Designing a nanobody against Edwardsiella H-NS/StpA-binding protein 2

An arginine projects from a helix at the heart of the binding site on Edwardsiella H-NS/StpA-binding protein 2, offering a positive charge, hydrogen bond donors and a long hydrocarbon stem. The starting nanobody was modelled over it. All structures and binding outcomes described here were computed, and none was measured in an experiment.

Target sequence: MSTIEFLHKFRKVNNSESLEKLFDHLNYSLHDEKEIINMYRAADHRRAELVSGGQLFDLGCVPKEIWHYVV

Starting nanobody: QVQLQESGGGLVQAGGSLRLSCAASGSISSILYTGWYRQAPGKEREFVATIFRSARTVYADSVKGRFTISRDNAKNTVYLQMNSLKPEDTAVYYCAVDLGDGYSDDEDNYYWGQGTQVTVSS

Backbone model:
């Protein structure tokens, strides 16, 4: 599963609590390191969207200043 | 832009240890994760380990339990501690970073260092 496919999954939830529950489930269930990396990239992207009031960004288009607010 | 300098490679006997360093400079505040990759002669480049801003780590199965990735934020440096080295670990090791400006899962969209040679003799 690619980063964009994981991002679509993460976009079905709209708050940090739900996002982290889904992240934890995927993190427990995934075994392929490429999929894990893709999932982590998508999760960070969605974290950036949520700290921006839920604004959606295309992959690669999160403003650099927003990354300061993502854990 | 970001600049990466790998160091710490060399020749070591099987069972030995090396620590690789990847020093980053430039626009480092936007680094989302830093990874190590390796390429042996005649083989495709393969993933070794990565560390994310959150300090979360991912390892290739072939190195789990033997290699440890870590980060020193004060020095802007990521380390790869390689223990229990095997001849199969012989490769050029590359440091790579993701700045979040790529829209593809392709590793070729990362920013890469020049590489450091690791040679493990039997």
């Amino acid at each position: 599963m690619s980063t964009i496919e994981f991002l679509h999954k993460f976009r079905k939830v709209n708050n940090s609590e739900s996002l982290e529950k889904l992240f934890d489930h995927l993190n427990y269930s995934l075994h392929d390191e490429k999929e894990i990396i893709n999932m982590y990239r998508a999760a960070d992207h969605r974290r950036a969207e949520l700290v921006s009031g839920g604004q959606l960004f295309d992959l690669g288009c999160v403003p650099k200043e927003i990354w300061h607010y993502v854990v | 832009q970001v600049q990466l300098q790998e160091s710490g490679g060399g020749l070591v006997q099987a069972g030995g240890s090396l620590r690789l360093s990847c020093a980053a400079s430039g626009s480092i505040s936007s680094i989302l994760y830093t990874g190590w990759y390796r390429q042996a002669p005649g083989k495709e480049r393969e993933f070794v380990a990565t560390i994310f801003r959150s300090a979360r780590t991912v390892y290739a199965d072939s190195v789990k339990g033997r290699f440890t990735i870590s980060r020193d934020n004060a020095k802007n440096t990521v380390y790869l501690q390689m223990n229990s080295l095997k001849p199969e670990d012989t490769a050029v090791y590359y440091c790579a970073v993701d700045l979040g400006d790529g829209y593809s899962d392709d590793e070729d969209n990362y920013y890469w260092g020049q590489g450091t040679q690791v040679t493990v003799s039997s």

Numbering runs sequentially along each chain and follows no antibody scheme. That arginine, target R41, met binder Y33 in CDR1 and D98, S104 and D105 in CDR3. CDR2 lay across target I37 and Y40, while binder L32 rested on target W67. A script chose the swaps, and each mutant's predicted binding was compared with that of the template, the best design up to that point. Swaps always refer to the binder.

Mutant 1. R53I replaced a CDR2 arginine that hydrogen-bonded to the backbone of target W67, and Y103P replaced a CDR3 tyrosine lying against target L59. The modelled interface improved greatly, and this became the template. I53 packed against target D44 and W67, neighbouring binder S54 gained a hydrogen bond to D44, and P103 made no lasting contact. A compact hydrophobic side chain probably seated CDR2 better, although the proline may have contributed.

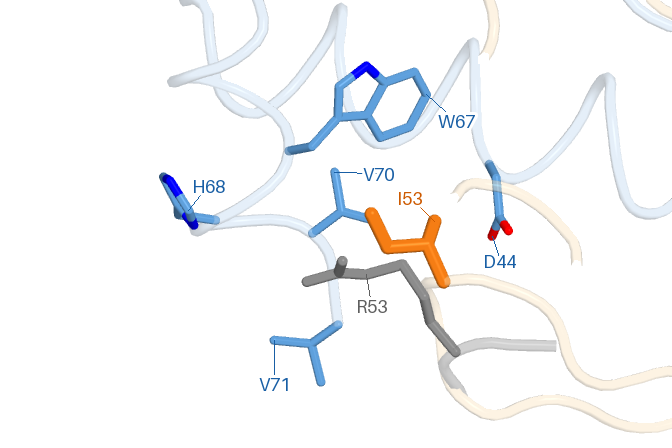
R53I beside target D44, W67 and V70, with the old side chain gray, the new one orange and target residues blue. In every panel, a dashed line is a polar contact in that particular model; a bond that most other predictions lack is treated as absent in the text.

Mutant 2. S30E altered a CDR1 serine touching target W67. R56M replaced a CDR2 arginine that formed a salt bridge with target E20 and lay along F23, Y40 and R47. The mutant ranked far worse. E30 still touched the tryptophan, and M56 retained target F23 and Y40 but lost E20 and R47. Methionine apparently imitated the arginine's stem while offering no substitute for its charged tip.

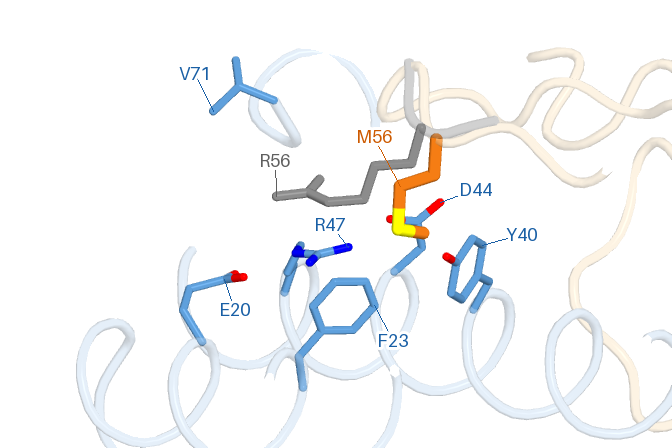
R56M among target E20, F23, Y40 and R47.

Mutant 3. S29Q in CDR1 and G102Y in CDR3 enlarged residues at the rim, where the serine grazed target K64 and H68 and the glycine grazed target G60. The predicted effect was neutral, and the template was kept. Q29 reached target K64, while Y102 only brushed target R41 and G60. Extra bulk at these edges seemed to add little.

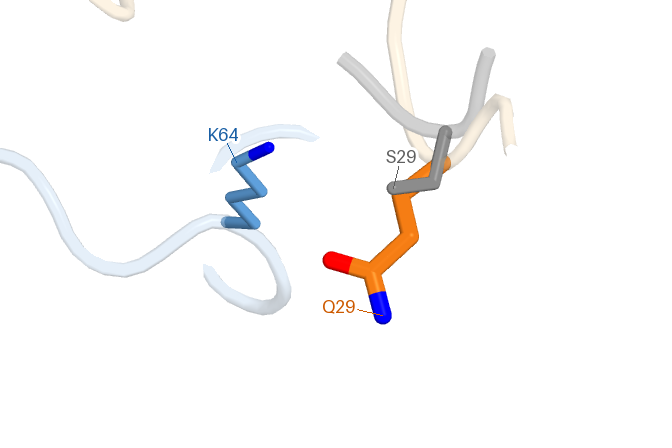
S29Q next to target K64.

Mutant 4. R56K, T57I and V58D changed a stretch of CDR2. The arginine had paired with target E20, the threonine had skimmed target Y40, and the valine had covered target I36 and Y40. The modelled interface deteriorated sharply. K56, though still positive, lost the salt bridge, and I57 remained marginal. D58 lost target Y40 and sat near the acidic target E33. Lysine's shorter reach and repulsion between the acids were both plausible causes.

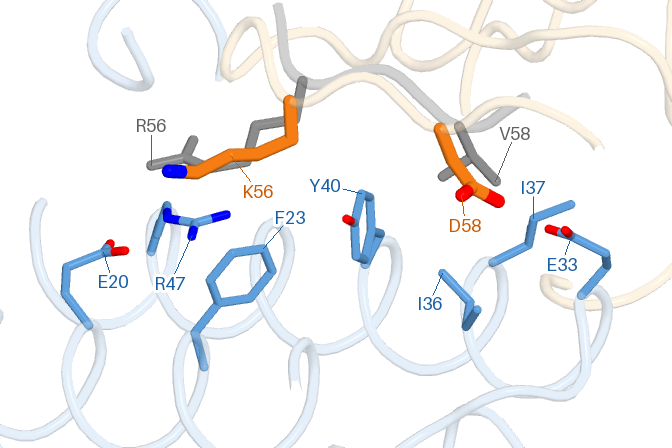
R56K and V58D with target E20, E33, I36, Y40 and R47.

Mutant 5. S30K changed the CDR1 serine beside target W67, and F52L removed a CDR2 ring that spanned target I37, Y40 and R41. The pair was predicted to diminish binding. K30 kept its contact, but L52 no longer reached target I37, and binder R56 lost its salt bridge. The ring may have both covered this hydrophobic patch and positioned the rest of the loop.

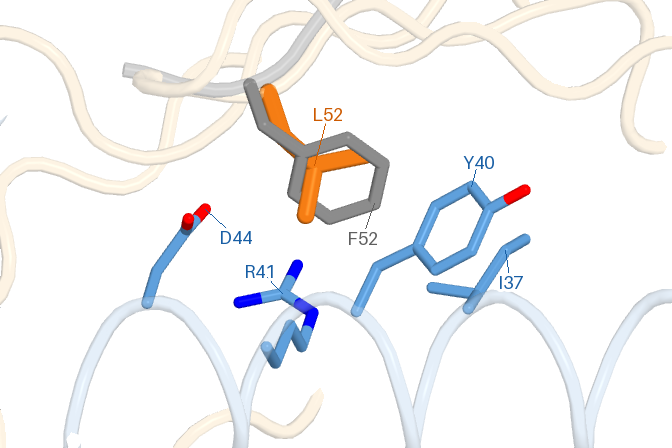
F52L against target I37, Y40, R41 and D44.

Mutant 6. Y33L in CDR1 came with D98N and D105Y in CDR3. Y33 had leaned on target R41, D98 had formed a salt bridge with it, and D105 had hydrogen-bonded to target T3. The mutant ranked better and became the template. L33 preserved the packing, whereas N98 gave up the salt bridge. Y105 lay against target R41 and L59, hydrogen-bonding to target H45 and, through its backbone, to R41. These gains may have outweighed the losses, but no swap was tested alone.

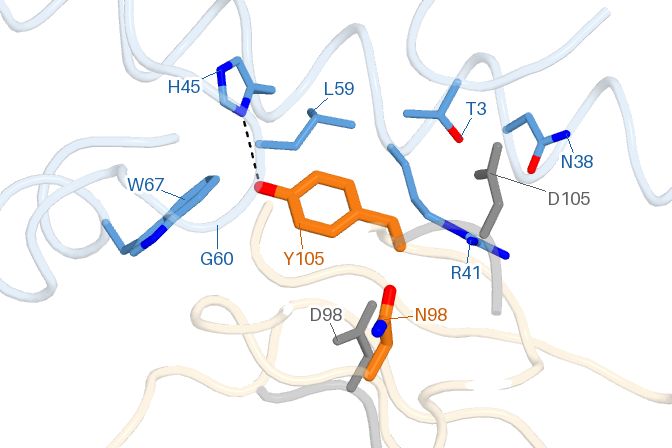
D105Y and D98N with target T3, R41, H45 and L59.

Mutant 7. L33D replaced the CDR1 leucine resting on target R41, and N98P replaced the CDR3 asparagine that just reached it. The ranking was essentially unchanged, so neither swap was kept. D33 formed a salt bridge with the arginine, but binder I28 lost its backbone hydrogen bond to target K64, and binder S30 left target W67. Those losses, or the cost of stripping water from an acid, may have cancelled the gain.

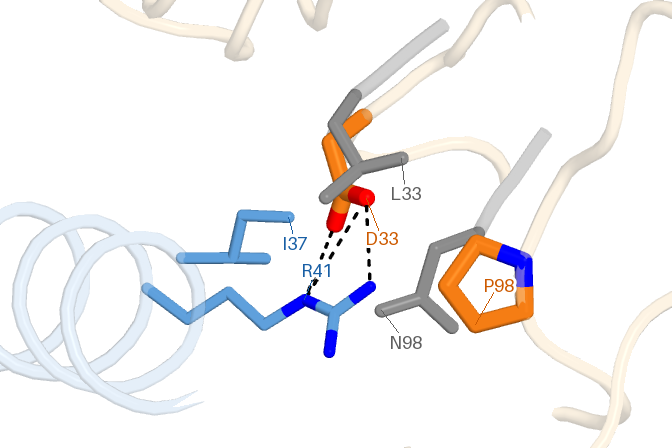
L33D and N98P near target I37 and R41.

Mutant 8. In CDR2, I53R restored the original arginine where isoleucine contacted target D44 and W67, and A55G trimmed a residue with no regular partner. The predicted effect was strongly negative. R53 only grazed target D44 and V70, and the hydrogen bond from binder S54 to D44 disappeared. This supported a preference for isoleucine here, even beside an acid, although glycine could also have loosened the loop.

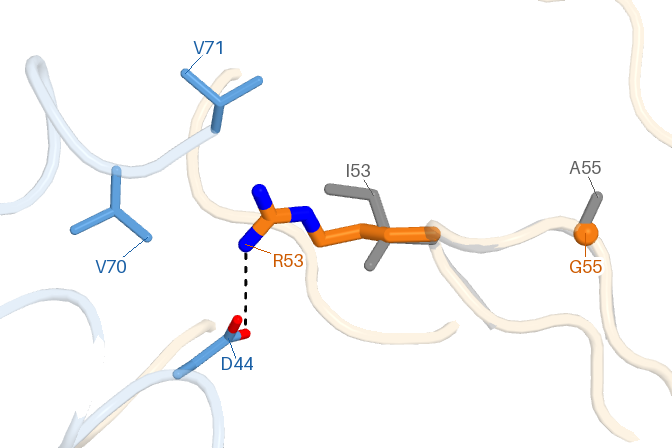
I53R and A55G near target D44, V70 and V71, with the old binder overlaid on the new pose.

Mutant 9. N98Q and D106Q changed CDR3 residues that each made glancing contact with target R41. The mutant ranked level with the template, which stayed in place. Q98 hydrogen-bonded to the arginine, Q106 had no steady partner, and binder E107 gained hydrogen bonds to target T3 and N38. The added contacts did not explain the flat result, unless they merely replaced bonds to water.

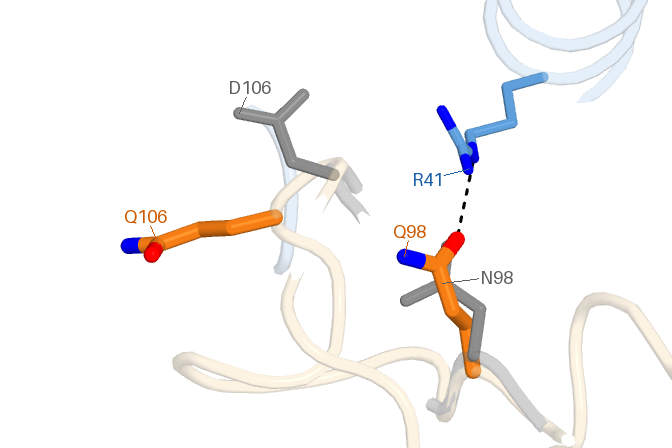
N98Q and D106Q around target R41.

Mutant 10. I53P replaced the CDR2 isoleucine on target D44 and W67, and E107D shortened a CDR3 glutamate that skimmed target K34 and R41. The swaps were predicted to diminish binding substantially. D107 gained a salt bridge with the arginine, but P53 lost target D44, and CDR1 shed contacts with target K64 and W67. Proline probably filled the space less well than isoleucine.

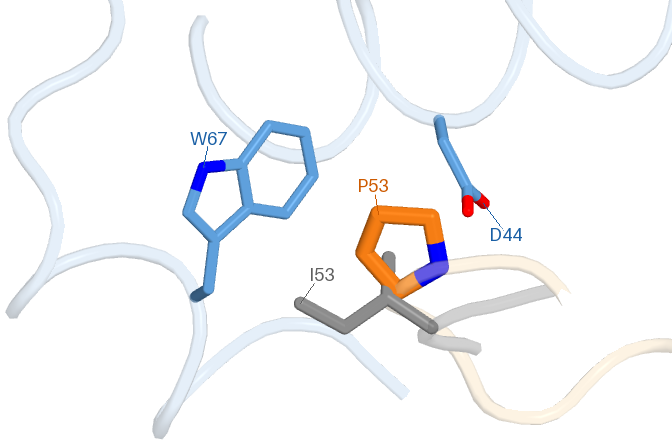
I53P beside target D44 and W67.

Mutant 11. V58A shrank the CDR2 valine covering target I36 and Y40, while G100H enlarged a CDR3 glycine at the fringe of target G60 and C61. This mutant ranked far below the template. H100 reached target K64 and W67, but A58 lost target Y40 and scarcely met I36. As with V58D, uncovering this hydrophobic surface was the likely cost, though a penalty from histidine could not be excluded.

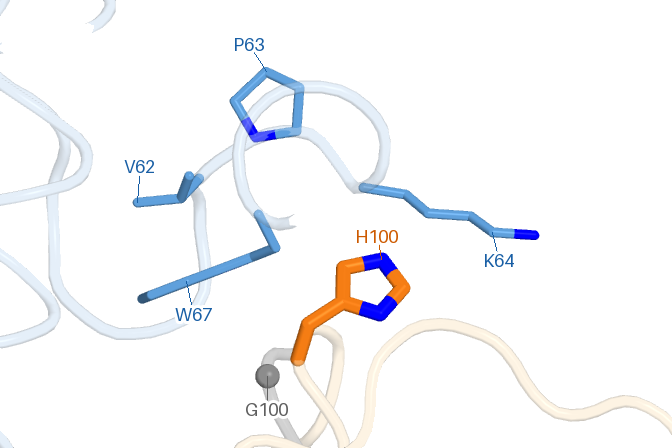
G100H with target V62, P63, K64 and W67.

Mutant 12. L32F changed the CDR1 leucine on target W67. In CDR3, G102Q altered a glycine bordering target L59 and G60, and Y105G removed the tyrosine engaging target R41, H45 and L59. The modelled interface deteriorated. F32 spread onto target R41 and D44, but Q102 stayed peripheral and G105 kept only a faint contact with the arginine. Losing the tyrosine's packing and hydrogen bonds seemed the simplest explanation.

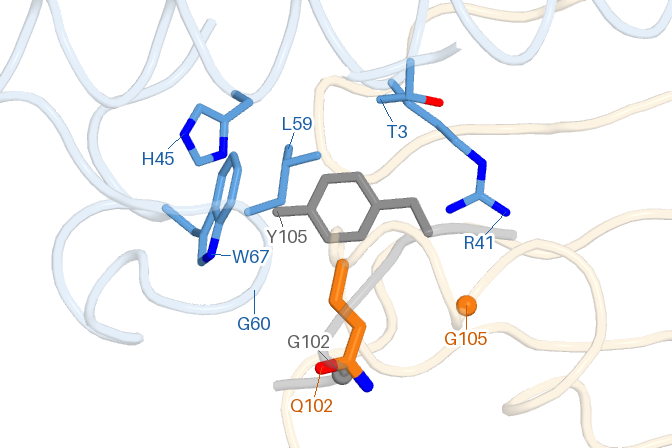
Y105G and G102Q with target R41, H45, L59 and G60.

Mutant 13. In CDR3, G100S changed the glycine near target G60 and C61, and Y105D returned aspartate in place of the tyrosine on target R41, H45 and L59. The pair was predicted to boost binding and entered the template. S100 touched target W67. D105 formed a salt bridge with target R41, hydrogen-bonded to T3 and nestled against S2 and N38, while binder P103 settled onto target L59 and G60. Since aspartate had been replaced in the favourable mutant 6, its value may have depended on its neighbours, or the serine may have supplied the gain.

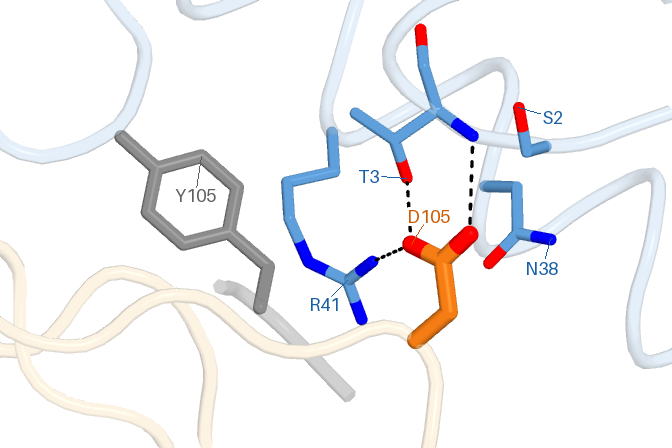
Y105D with target S2, T3, N38 and R41, the old binder overlaid on the new pose.

Mutant 14. R56E reversed the CDR2 charge paired with target E20, and S104I replaced a CDR3 serine whose backbone hydrogen-bonded to target R41. The predicted effect was large and negative. E56 kept target F23 and Y40 but lost the salt bridge to E20 and the packing against R47, just as methionine and lysine had. I104 traded the hydrogen bond for contact with target L59, apparently displacing binder P103. Either swap could have been costly.

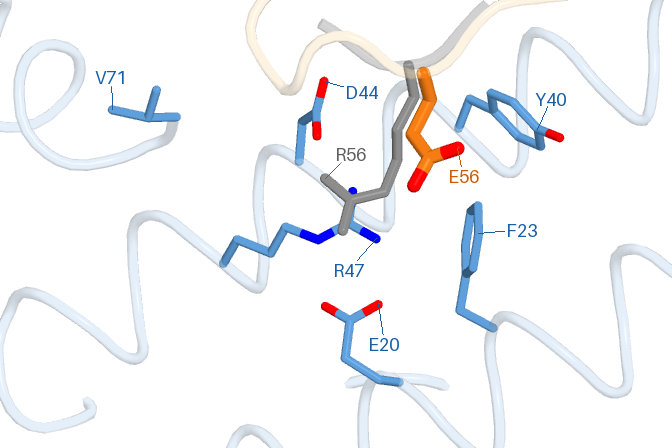
R56E among target E20, F23, Y40 and R47.

Mutant 15. L32R replaced the CDR1 leucine against target W67, and P103G removed the CDR3 proline on target L59 and G60. The mutant ranked much worse. R32 still met the tryptophan but brought its charge close to target K64, which lost its hydrogen bond to binder I28. G103 hardly touched the target. Charge repulsion and a more flexible CDR3 were both reasonable explanations.

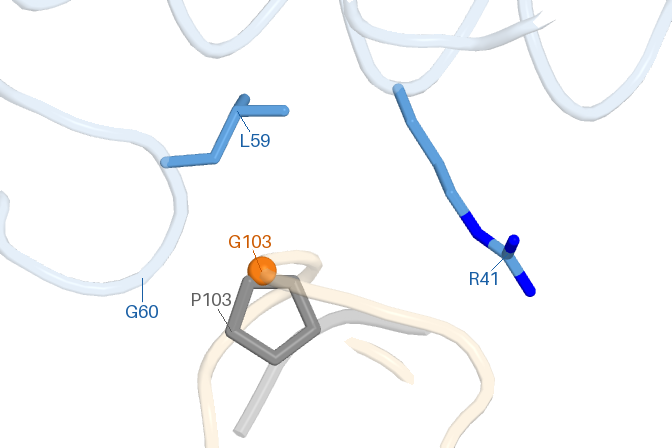
P103G near target R41, L59 and G60.

Mutant 16. L32F in CDR1, I53Y in CDR2 and S100G in CDR3 all changed residues touching target W67, with I53 also contacting target D44. The modelled interface deteriorated severely. F32 added target R41 and D44, but Y53 lost D44, G100 disengaged, and binder I28 and N98 lost hydrogen bonds. The larger rings may have crowded the space around the tryptophan.

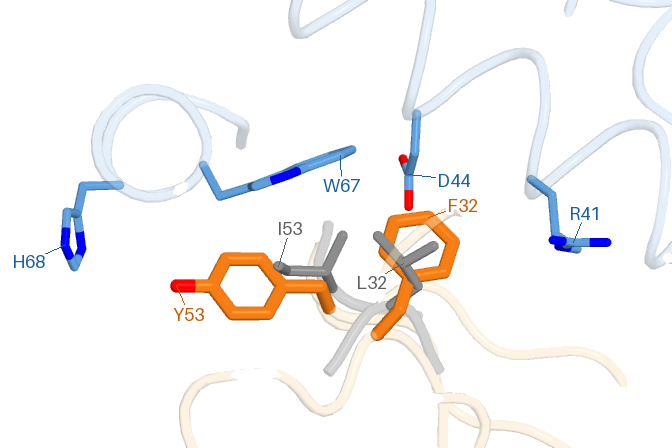
I53Y and L32F with target R41, D44, W67 and H68.

Mutant 17. L32Y changed the CDR1 leucine on target W67, and F52R replaced the CDR2 ring on target I37 and Y40. The mutant ranked far worse. No reliable binding pose emerged, so its contacts could not be interpreted. On chemical grounds, arginine probably suited neither the hydrophobic patch nor the nearby charge of target R41.

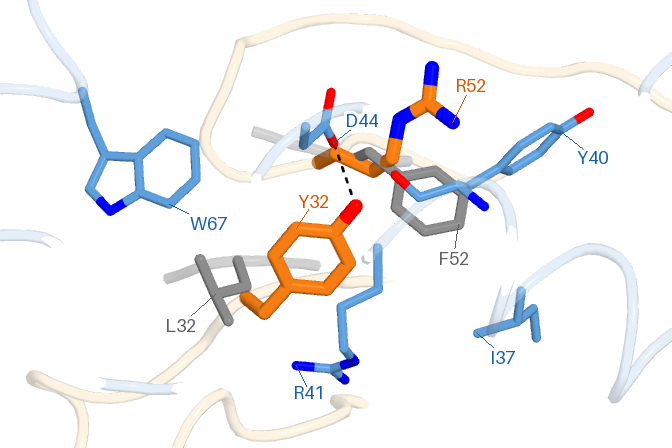
F52R and L32Y with target I37, Y40, R41 and W67.

Mutant 18. S100K and D105R put positive charges into CDR3, where the serine touched target W67 and the aspartate linked target T3 and R41. They were predicted to diminish binding greatly. K100 only skirted target G60 and K64, R105 found no stable partner, and binder S104 lost its backbone hydrogen bond. Repulsion from target R41 and K64 probably pushed the loop away.

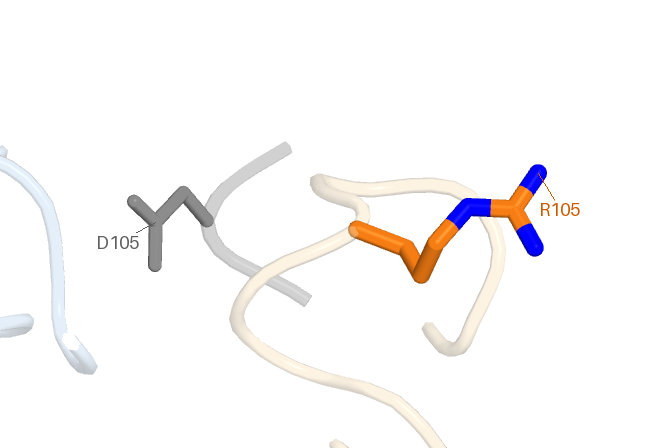
D105R with the old binder overlaid on the new pose and no target residue drawn.

Mutant 19. S30T added a methyl group to the CDR1 serine at target W67, and F52T shrank the CDR2 residue covering target I37 and Y40. The predicted effect was negative. T30 retained its contact, while T52 held only target Y40. Binder T50 picked up target I37, as it had with F52L, but this seemed a poor replacement for the ring.

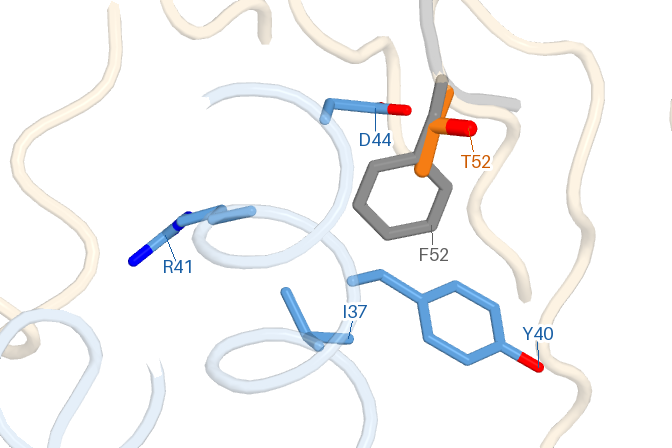
F52T against target I37, Y40, R41 and D44.

Mutant 13 was the best design overall. It ranked far better than the starting nanobody, had a confidently predicted interface, and carried Y33L, R53I, D98N, G100S and Y103P, with position 105 back at aspartate.

Final nanobody: QVQLQESGGGLVQAGGSLRLSCAASGSISSILLTGWYRQAPGKEREFVATIFISARTVYADSVKGRFTISRDNAKNTVYLQMNSLKPEDTAVYYCAVNLSDGPSDDEDNYYWGQGTQVTVSS

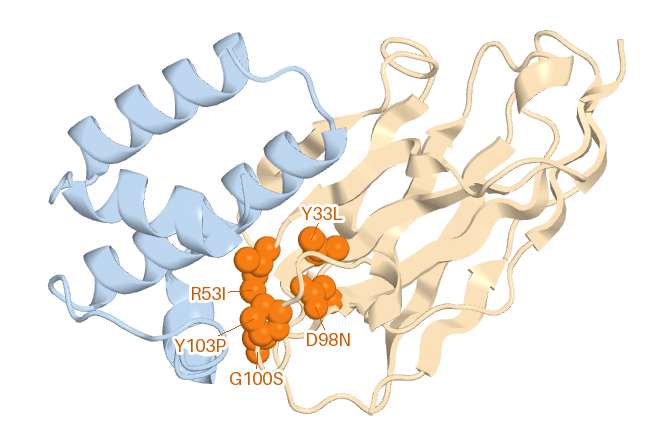
The final complex, with the target pale blue, the binder pale orange and side chains that differ from the start as orange spheres.

Because swaps always came in groups, the preferences of single positions remained inferences. In CDR2, the predictions favoured an aromatic F52 over target I37 and Y40, a branched hydrophobic I53 against target D44 and W67, a long, positive R56 reaching target E20, and a hydrophobic V58 on target I36 and Y40. They also favoured an aliphatic L32 and a small S100 beside target W67, and a rigid P103 on target L59 and G60. Position 105 did best with a side chain that engaged target R41, either tyrosine or, in the final setting, aspartate.

The predictions disfavoured positive charges near target R41 or K64, an acid near target E33, smaller side chains at binder positions 52 and 58, and bulky rings at 32 and 53. Added contacts at the rim, or further polar bonds to target R41, did not by themselves ensure better predicted binding.